User: My target is an N-acetyltransferase from Jiangella: MLATTGGYEVDDDQSRLDIDVIADFLSTAYWSAHRPRETIERAIARSMGVGLYGADGAQVGFARVVTDATTFAYLADVFVVPEHRGHGLARVLVRAVLQHPELAGVERWMLATADAHGVYEPLGFAAIDDPDRFMIRGATREAIS

My starting design is a 94-residue minibinder: SKRKKEQLELVLSIIEAVKKLLEAGGTQKLKELHDKLAALAEKGGTSYQYAEQANKIFLEAKKNYDKYTPEMKKYAEKAMKIFVSLVLRFPAAI

A model of the two together, with the target as the first chain:
């Protein structure tokens, strides 16, 4: 258990993750809709997943950390299901991730966001000063067989 | 900028592929989604707006893919591949 607030829980217990909730959401999100379910499951298995749980114990949010737990962490696939938005839960979830005891030594955190800067800036994230130092490579893959 | 121009070229390529799909047998729903992306490209959109609107087209084509004729599948596959390139080269997600 990483955090509790207002009847919600943030928990990094991997056995508690509801893969159906996670895959159902990510299969329609614009950044992940191209991923088959198997790809989503494999990515979760190779990452630190963190769940957000409602008062009834149902999973209502998720965050995924790609990390060596030491020098670098990439924050990915952050969501709160629509029915539970508007209560500051994304911030609660991400703060709990940043404060995770196993990640205390991580020197640099990165993420990409189109419109959630207001969630992340209060938590210490800032736009990259010199974005030309960062390069991206997209792999070509068929999305449909 | 050069990056913004490249992004727009991918968006325009999706629009063209979906236009061919519509000519081959598309639905009113697909036409509405196509027209929204085309209008967005005309006025100039953000990376998020492009990705979100293109995703709606991707999900629609994916949902109906098995029911498409071979000609429709050809253009749907092209649009889907371009969409994946857009998402992978121009990330706008958390």
């Amino acid at each position: 258990m990483l955090a509790t607030t207002g009847g919600y829980e943030v928990d990094d217990d991997q056995s508690r993750l509801d893969i159906d909730v996670i895959a159902d959401f990510l299969s329609t999100a614009y950044w992940s809709a191209h991923r088959p379910r198997e790809t989503i499951e494999r990515a979760i298995a190779r990452s630190m997943g963190v769940g957000l749980y409602g008062a009834d114990g149902a999973q209502v949010g998720f965050a995924r950390v790609v990390t060596d737990a030491t020098t670098f962490a990439y924050l990915a696939d952050v969501f709160v299901v629509p029915e539970h938005r508007g209560h500051g839960l994304a911030r609660v979830l991400v703060r709990a991730v940043l404060q995770h005891p196993e990640l205390a030594g991580v020197e640099r955190w990165m993420l990409a966001t189109a419109d959630a800067h207001g969630v992340y800036e209060p938590l210490g994230f800032a736009a990259i000063d010199d974005p030309d130092r960062f390069m991206i490579r997209g792999a070509t893959r068929e999305a449909i067989s | 900028s050069k990056r913004k121009k490249e992004q727009l070229e991918l968006v325009l390529s999706i629009i063209e592929a979906v236009k061919k799909l519509l000519e081959a047998g598309g639905t009113q729903k697909l036409k509405e989604l196509h027209d929204k992306l085309a209008a967005l490209a005309e006025k100039g959109g953000t990376s998020y707006q492009y990705a979100e609107q293109a995703n709606k087209i991707f999900l629609e084509a994916k949902k109906n893919y098995d029911k498409y004729t071979p000609e429709m599948k050809k253009y749907a596959e092209k649009a889907m591949k371009i969409f994946v390139s857009l998402v992978l080269r121009f990330p706008a997600a958390i």

How does it sit?

Reply: All structures and binding effects here are computed, not measured. Binder helix 3 lies along target T28, Y30, A33 and H34, while helix 4 meets target W31, H34 and A139. The binder's tail, residues 91 to 94, forms backbone hydrogen bonds with target A112, T113 and A114.

User: Binder F58 rests against target A33, H34 and A143, and binder F83 grazes target Y30. Does a mutant with F58→L and F83→Y at least match the start?

Reply: No, it is predicted to fall far short. No reliable pose emerges. Leucine may cover less surface than the ring, but either mutation could be responsible.

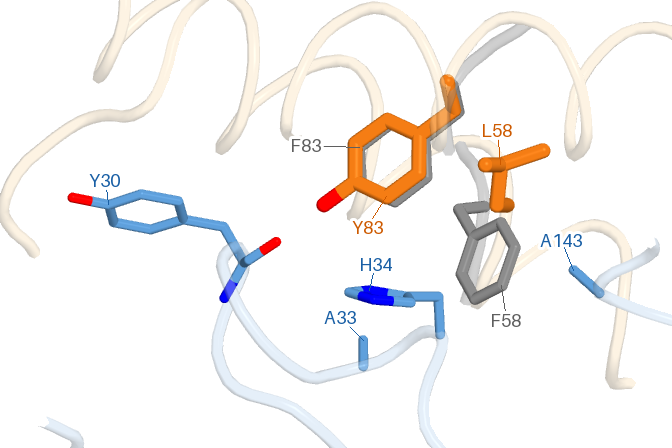
F58→L and F83→Y laid onto the earlier pose near target Y30, A33 and H34, with old side chains gray, new ones orange and target residues blue. These views use one predicted model apiece and draw its polar contacts as dashes; some don't hold up in repeat predictions, and the text doesn't count them.

User: Binder L59 touches target T28, and binder I94 touches target V78 and Y120. Do L59→F and I94→M make it stick better?

Reply: No, predicted binding is much worse, with no dependable placement. Both side chains stay hydrophobic, so shape may be the problem.

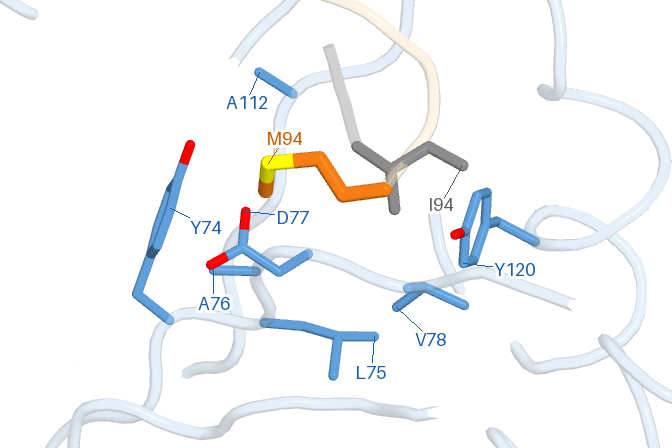
I94→M near target V78, A112 and Y120.

User: Should I94→N alone be avoided, given those same contacts?

Reply: No, it boosts predicted binding and becomes the working design. Binder N94 packs against target Y74, keeps the backbone hydrogen bond to target A112 and adds one to D77, although binder A92 loses its bond to target Y30. A small amide may suit this exposed backbone better than a branched hydrocarbon.

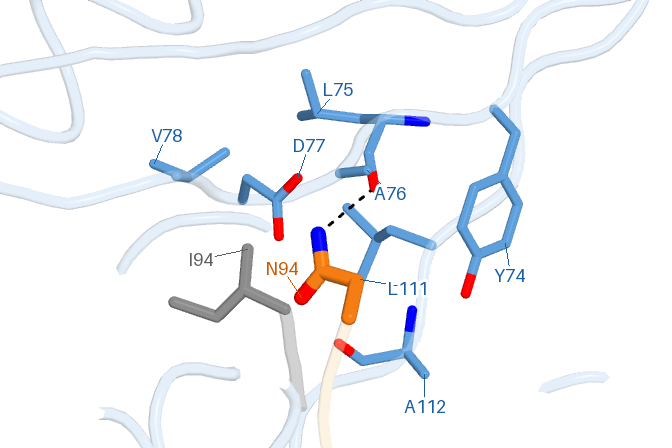
I94→N near target Y74, D77 and A112.

User: L59→H and N94→D alter the contacts with target T28 and Y74. Is that mutant at least as good as the working design?

Reply: No, it ranks far lower in the predictions and has no trustworthy pose. Aspartate swaps a hydrogen-bond donor for a charge and histidine adds polarity; either might be costly to bury.

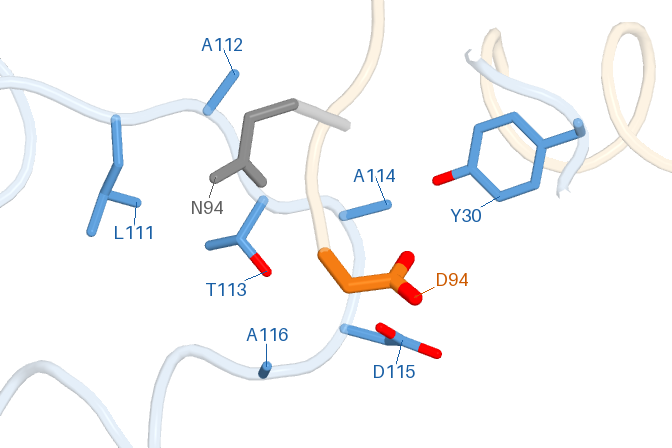
N94→D laid onto the earlier pose near target A112, T113 and D115.

User: Binder F58 covers target A33 and H34, and binder V87 meets target W31. Do F58→I and V87→S improve binding?

Reply: No, computed binding drops sharply, and the placement is uncertain. Both mutations shrink hydrophobic side chains, which probably loosens the packing.

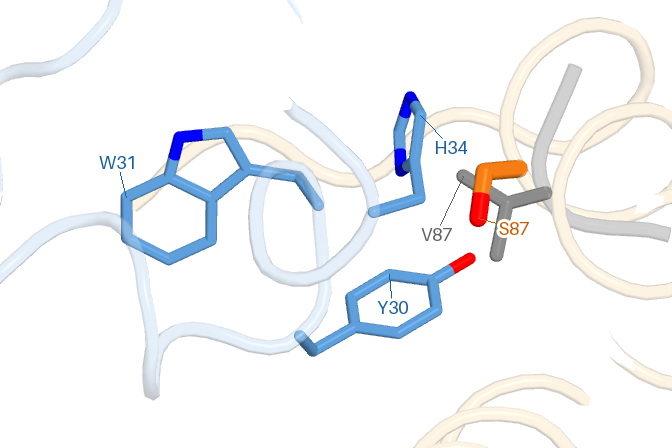
V87→S near target Y30, W31 and H34.

User: Binder L59 sits against target T28, while binder S85 only brushes target T140. Should L59→E with S85→P be avoided?

Reply: Yes, predicted binding falls steeply, leaving no clear pose. Proline may disrupt helix 4, and glutamate may bring charge to a site that prefers hydrocarbon.

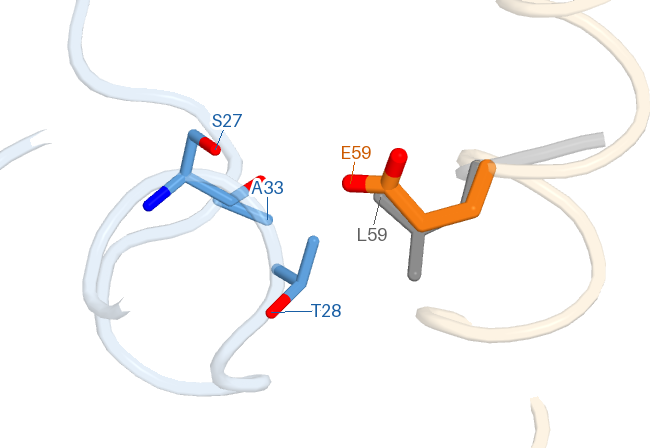
L59→E laid onto the earlier pose near target S27, T28 and A33.

User: Binder A51 touches target Y30, and binder N94 engages target Y74, D77 and A112. Does A51→L with N94→Q measure up to the working design?

Reply: Yes, it roughly matches it in the predictions, though neither mutation is carried forward. Binder L51 still touches target Y30, while binder Q94 meets target W31 and hydrogen-bonds with target V78 and D115. The new contacts may simply offset the lost ones.

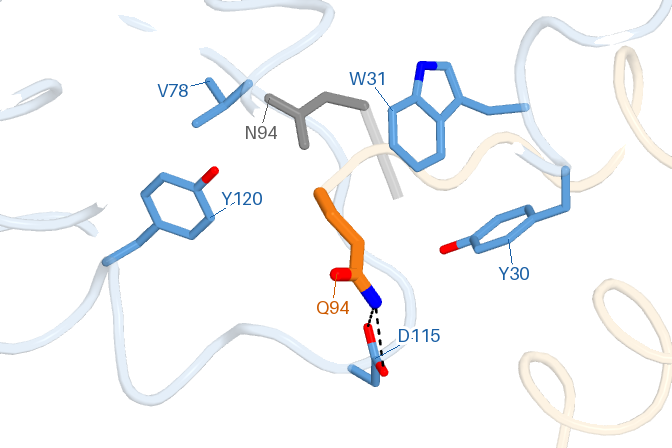
N94→Q near target W31, V78 and D115, with the old binder laid onto the new pose.

User: Binder K62 hydrogen-bonds to the backbone of target A33, and binder A93 leans on target Y30. Do K62→I and A93→G tighten binding?

Reply: No, modelled binding is far weaker, without a convincing pose. Isoleucine cannot make that hydrogen bond, and glycine may leave the tail too flexible.

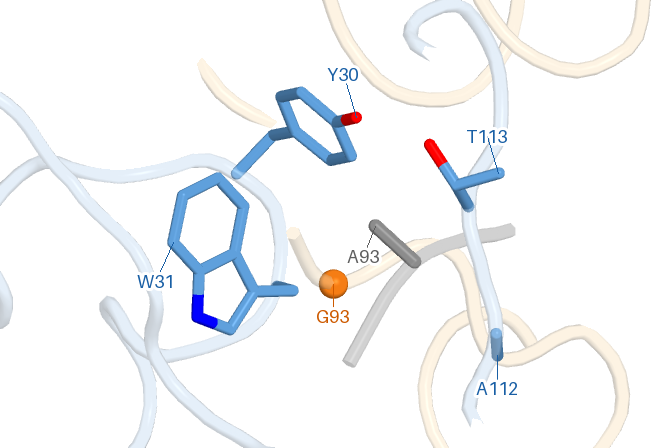
A93→G near target Y30, W31 and T113.

User: Binder F58 lies on target A33 and H34, while binder K81 now has no steady partner. Should I avoid F58→L with K81→L?

Reply: Yes, a large loss is predicted, and the pose is unresolved. Both mutants containing F58→L fare badly, which points to the missing ring without isolating it.

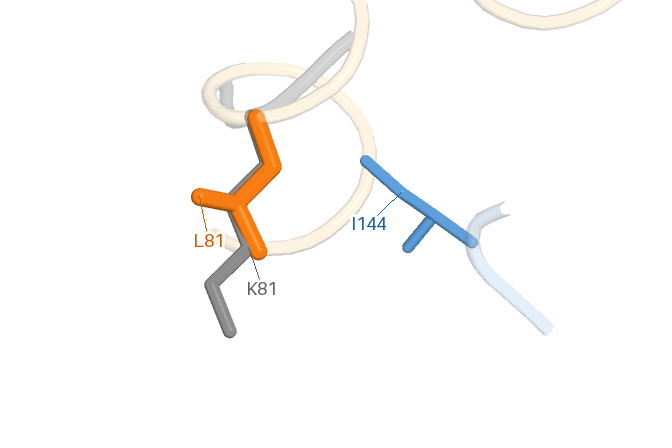
K81→L laid onto the earlier pose near target I144.

User: Binder S85 skims target T140, and binder A93 touches target Y30. Does S85→Y with A93→D clear the bar set by the working design?

Reply: Yes, and it is predicted to surpass it by far, so both mutations join the working design. Binder Y85 spreads over target A139, T140, R141 and I144. Binder D93 forms a salt bridge with target R35, a hydrogen bond to Y74 and backbone bonds with D77 and A112. Binder N94 also gains bonds to the backbone of target D77 and V78. Charge pairing and broader packing could both contribute.

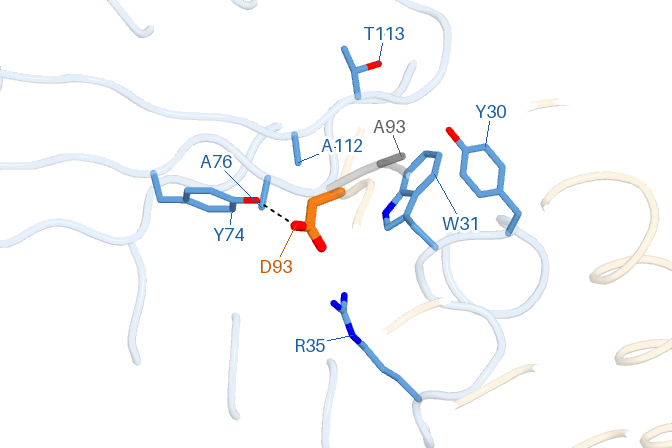
A93→D near target R35, Y74 and A76.

User: Binder Y48 contacts target Y30, A114 and D115, and binder L88 contacts target A139. Do Y48→L and L88→D make it stick better?

Reply: No, they worsen predicted binding. Binder L48 keeps the same partners, while binder D88 meets target G138 instead. A smaller packing surface or an unpaired charge may explain the loss.

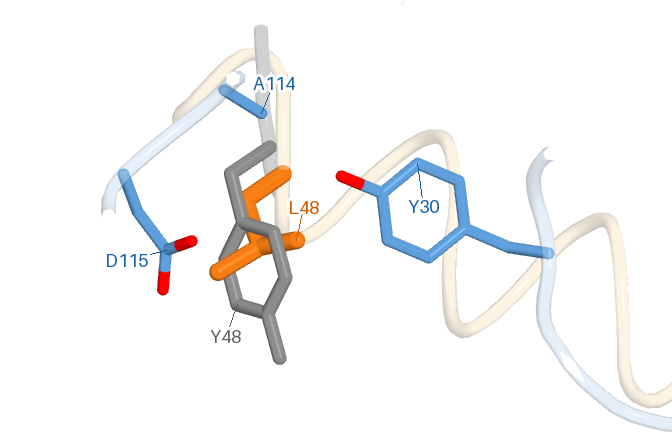
Y48→L near target Y30, A114 and D115.

User: Binder L59 meets target T28, and binder A92 nestles among target Y30, T113 and A114. Should L59→F with A92→G be avoided?

Reply: Yes, computed binding drops greatly. Binder F59 still touches target T28, but binder G92 trades its packing for a backbone bond to target Y30. Binder P91 gains target A112, and binder V87 loses target W31. Extra bulk on the helix or a looser tail could be shifting the fit.

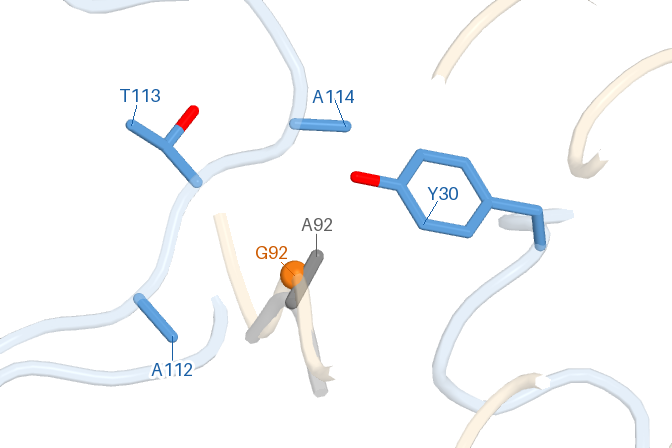
A92→G near target Y30, T113 and A114.

User: Binder F58 covers target A33 and H34, and binder I82 now touches target I144. Does F58→R with I82→G at least hold level?

Reply: No, it is expected to fall far short, and no reliable pose is found. Arginine probably replaces the ring poorly, while glycine removes a packing side chain and may weaken helix 4.

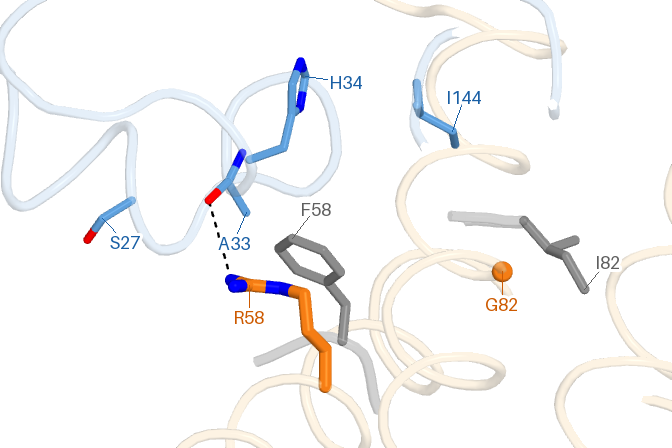
F58→R and I82→G near target A33, H34 and I144.

User: Does L59→K alone, at the contact with target T28, improve binding?

Reply: No, it makes predicted binding much worse. Binder K59 still reaches target T28 and binder F83 gains target Y30, but binder Y85 and V87 lose target A139 and W31, respectively. Leucine's compact, nonpolar shape may help seat the helices, consistent with every mutant that replaces it faring badly.

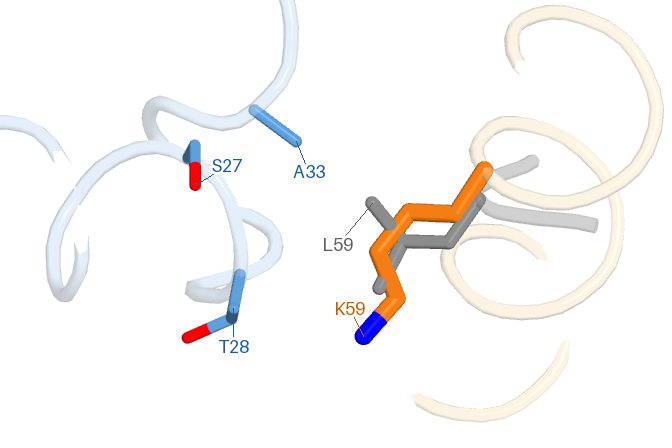
L59→K near target S27, T28 and A33.

User: Binder S13 and S47 have no steady target contacts. Should S13→M with S47→Y be avoided?

Reply: No, the pair boosts predicted binding and enters the working design. Binder M13 reaches target I144, and binder Y47 reaches target A114. Binder E9 gains a salt bridge with target R141, and binder E52 and F83 settle against target Y30. Binder V87 loses target W31, and binder N94 loses a backbone bond to target T113. The wider interface probably outweighs those losses, though neither mutation can be credited alone.

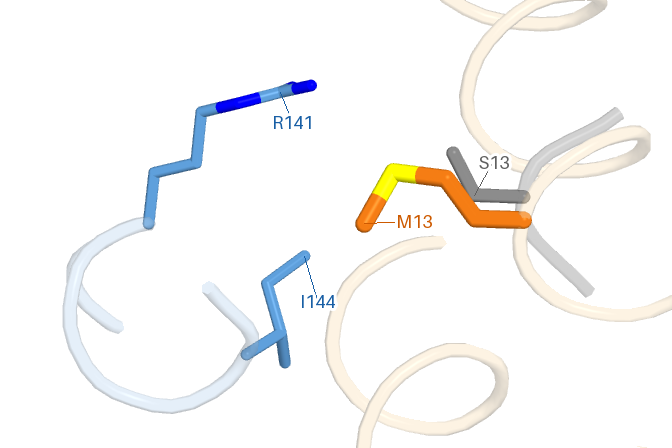
S13→M near target R141 and I144.

User: Binder E52 touches target Y30, and binder V84 touches target H34. Does E52→W with V84→L match the working design or beat it?

Reply: No, it falls far short in the predictions. Both contacts persist and binder W52 adds target A29, but binder D93 loses its salt bridge with target R35. The larger side chains may nudge the tail out of position.

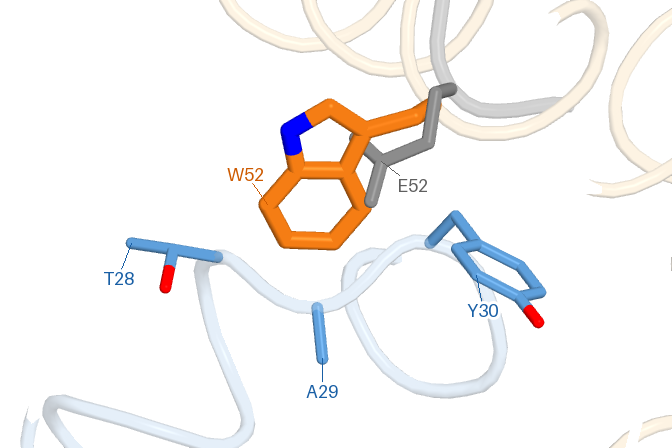
E52→W near target T28, A29 and Y30.

User: Which design is best overall, and what does this target want?

Reply: The best carries S13→M, S47→Y, S85→Y, A93→D and I94→N, and is predicted to bind far better than the start, with a confidently modelled interface: SKRKKEQLELVLMIIEAVKKLLEAGGTQKLKELHDKLAALAEKGGTYYQYAEQANKIFLEAKKNYDKYTPEMKKYAEKAMKIFVYLVLRFPADN

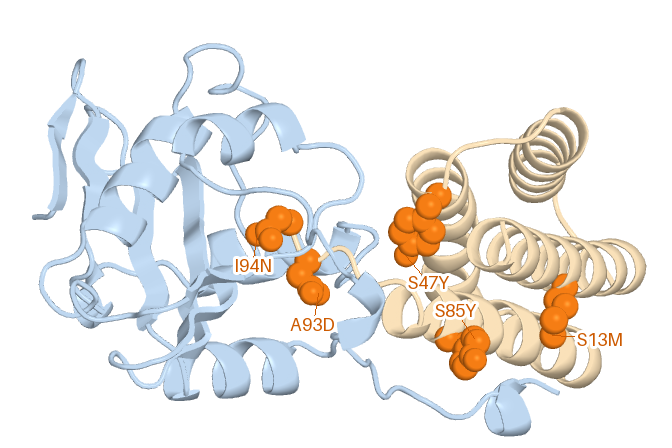
The final complex, with the target pale blue, the binder pale orange and side chains that differ from the start as orange spheres.

The predictions favor a polar tip on the binder's tail: aspartate at 93 facing target R35 and Y74, and a neutral amide at 94 bonding to the backbone of target L75, D77, V78 and A112.

On helix 3, they favor keeping leucine at 59 against target T28, an aromatic ring at 58 over target A33 and H34, and tyrosines at 47 and 48 by target A114, with binder N55 and K62 donating hydrogen bonds to the target backbone. Large packing side chains at binder 13 and 85 suit the patch around target I144.

They disfavor replacing binder L59 or F58, putting glycine in the tail, putting proline or glycine in helix 4, placing aspartate at 88 or 94, and enlarging 52 and 84 together. Only I94→N and L59→K appear alone, so the other preferences are inferred from paired mutations and modelled contacts.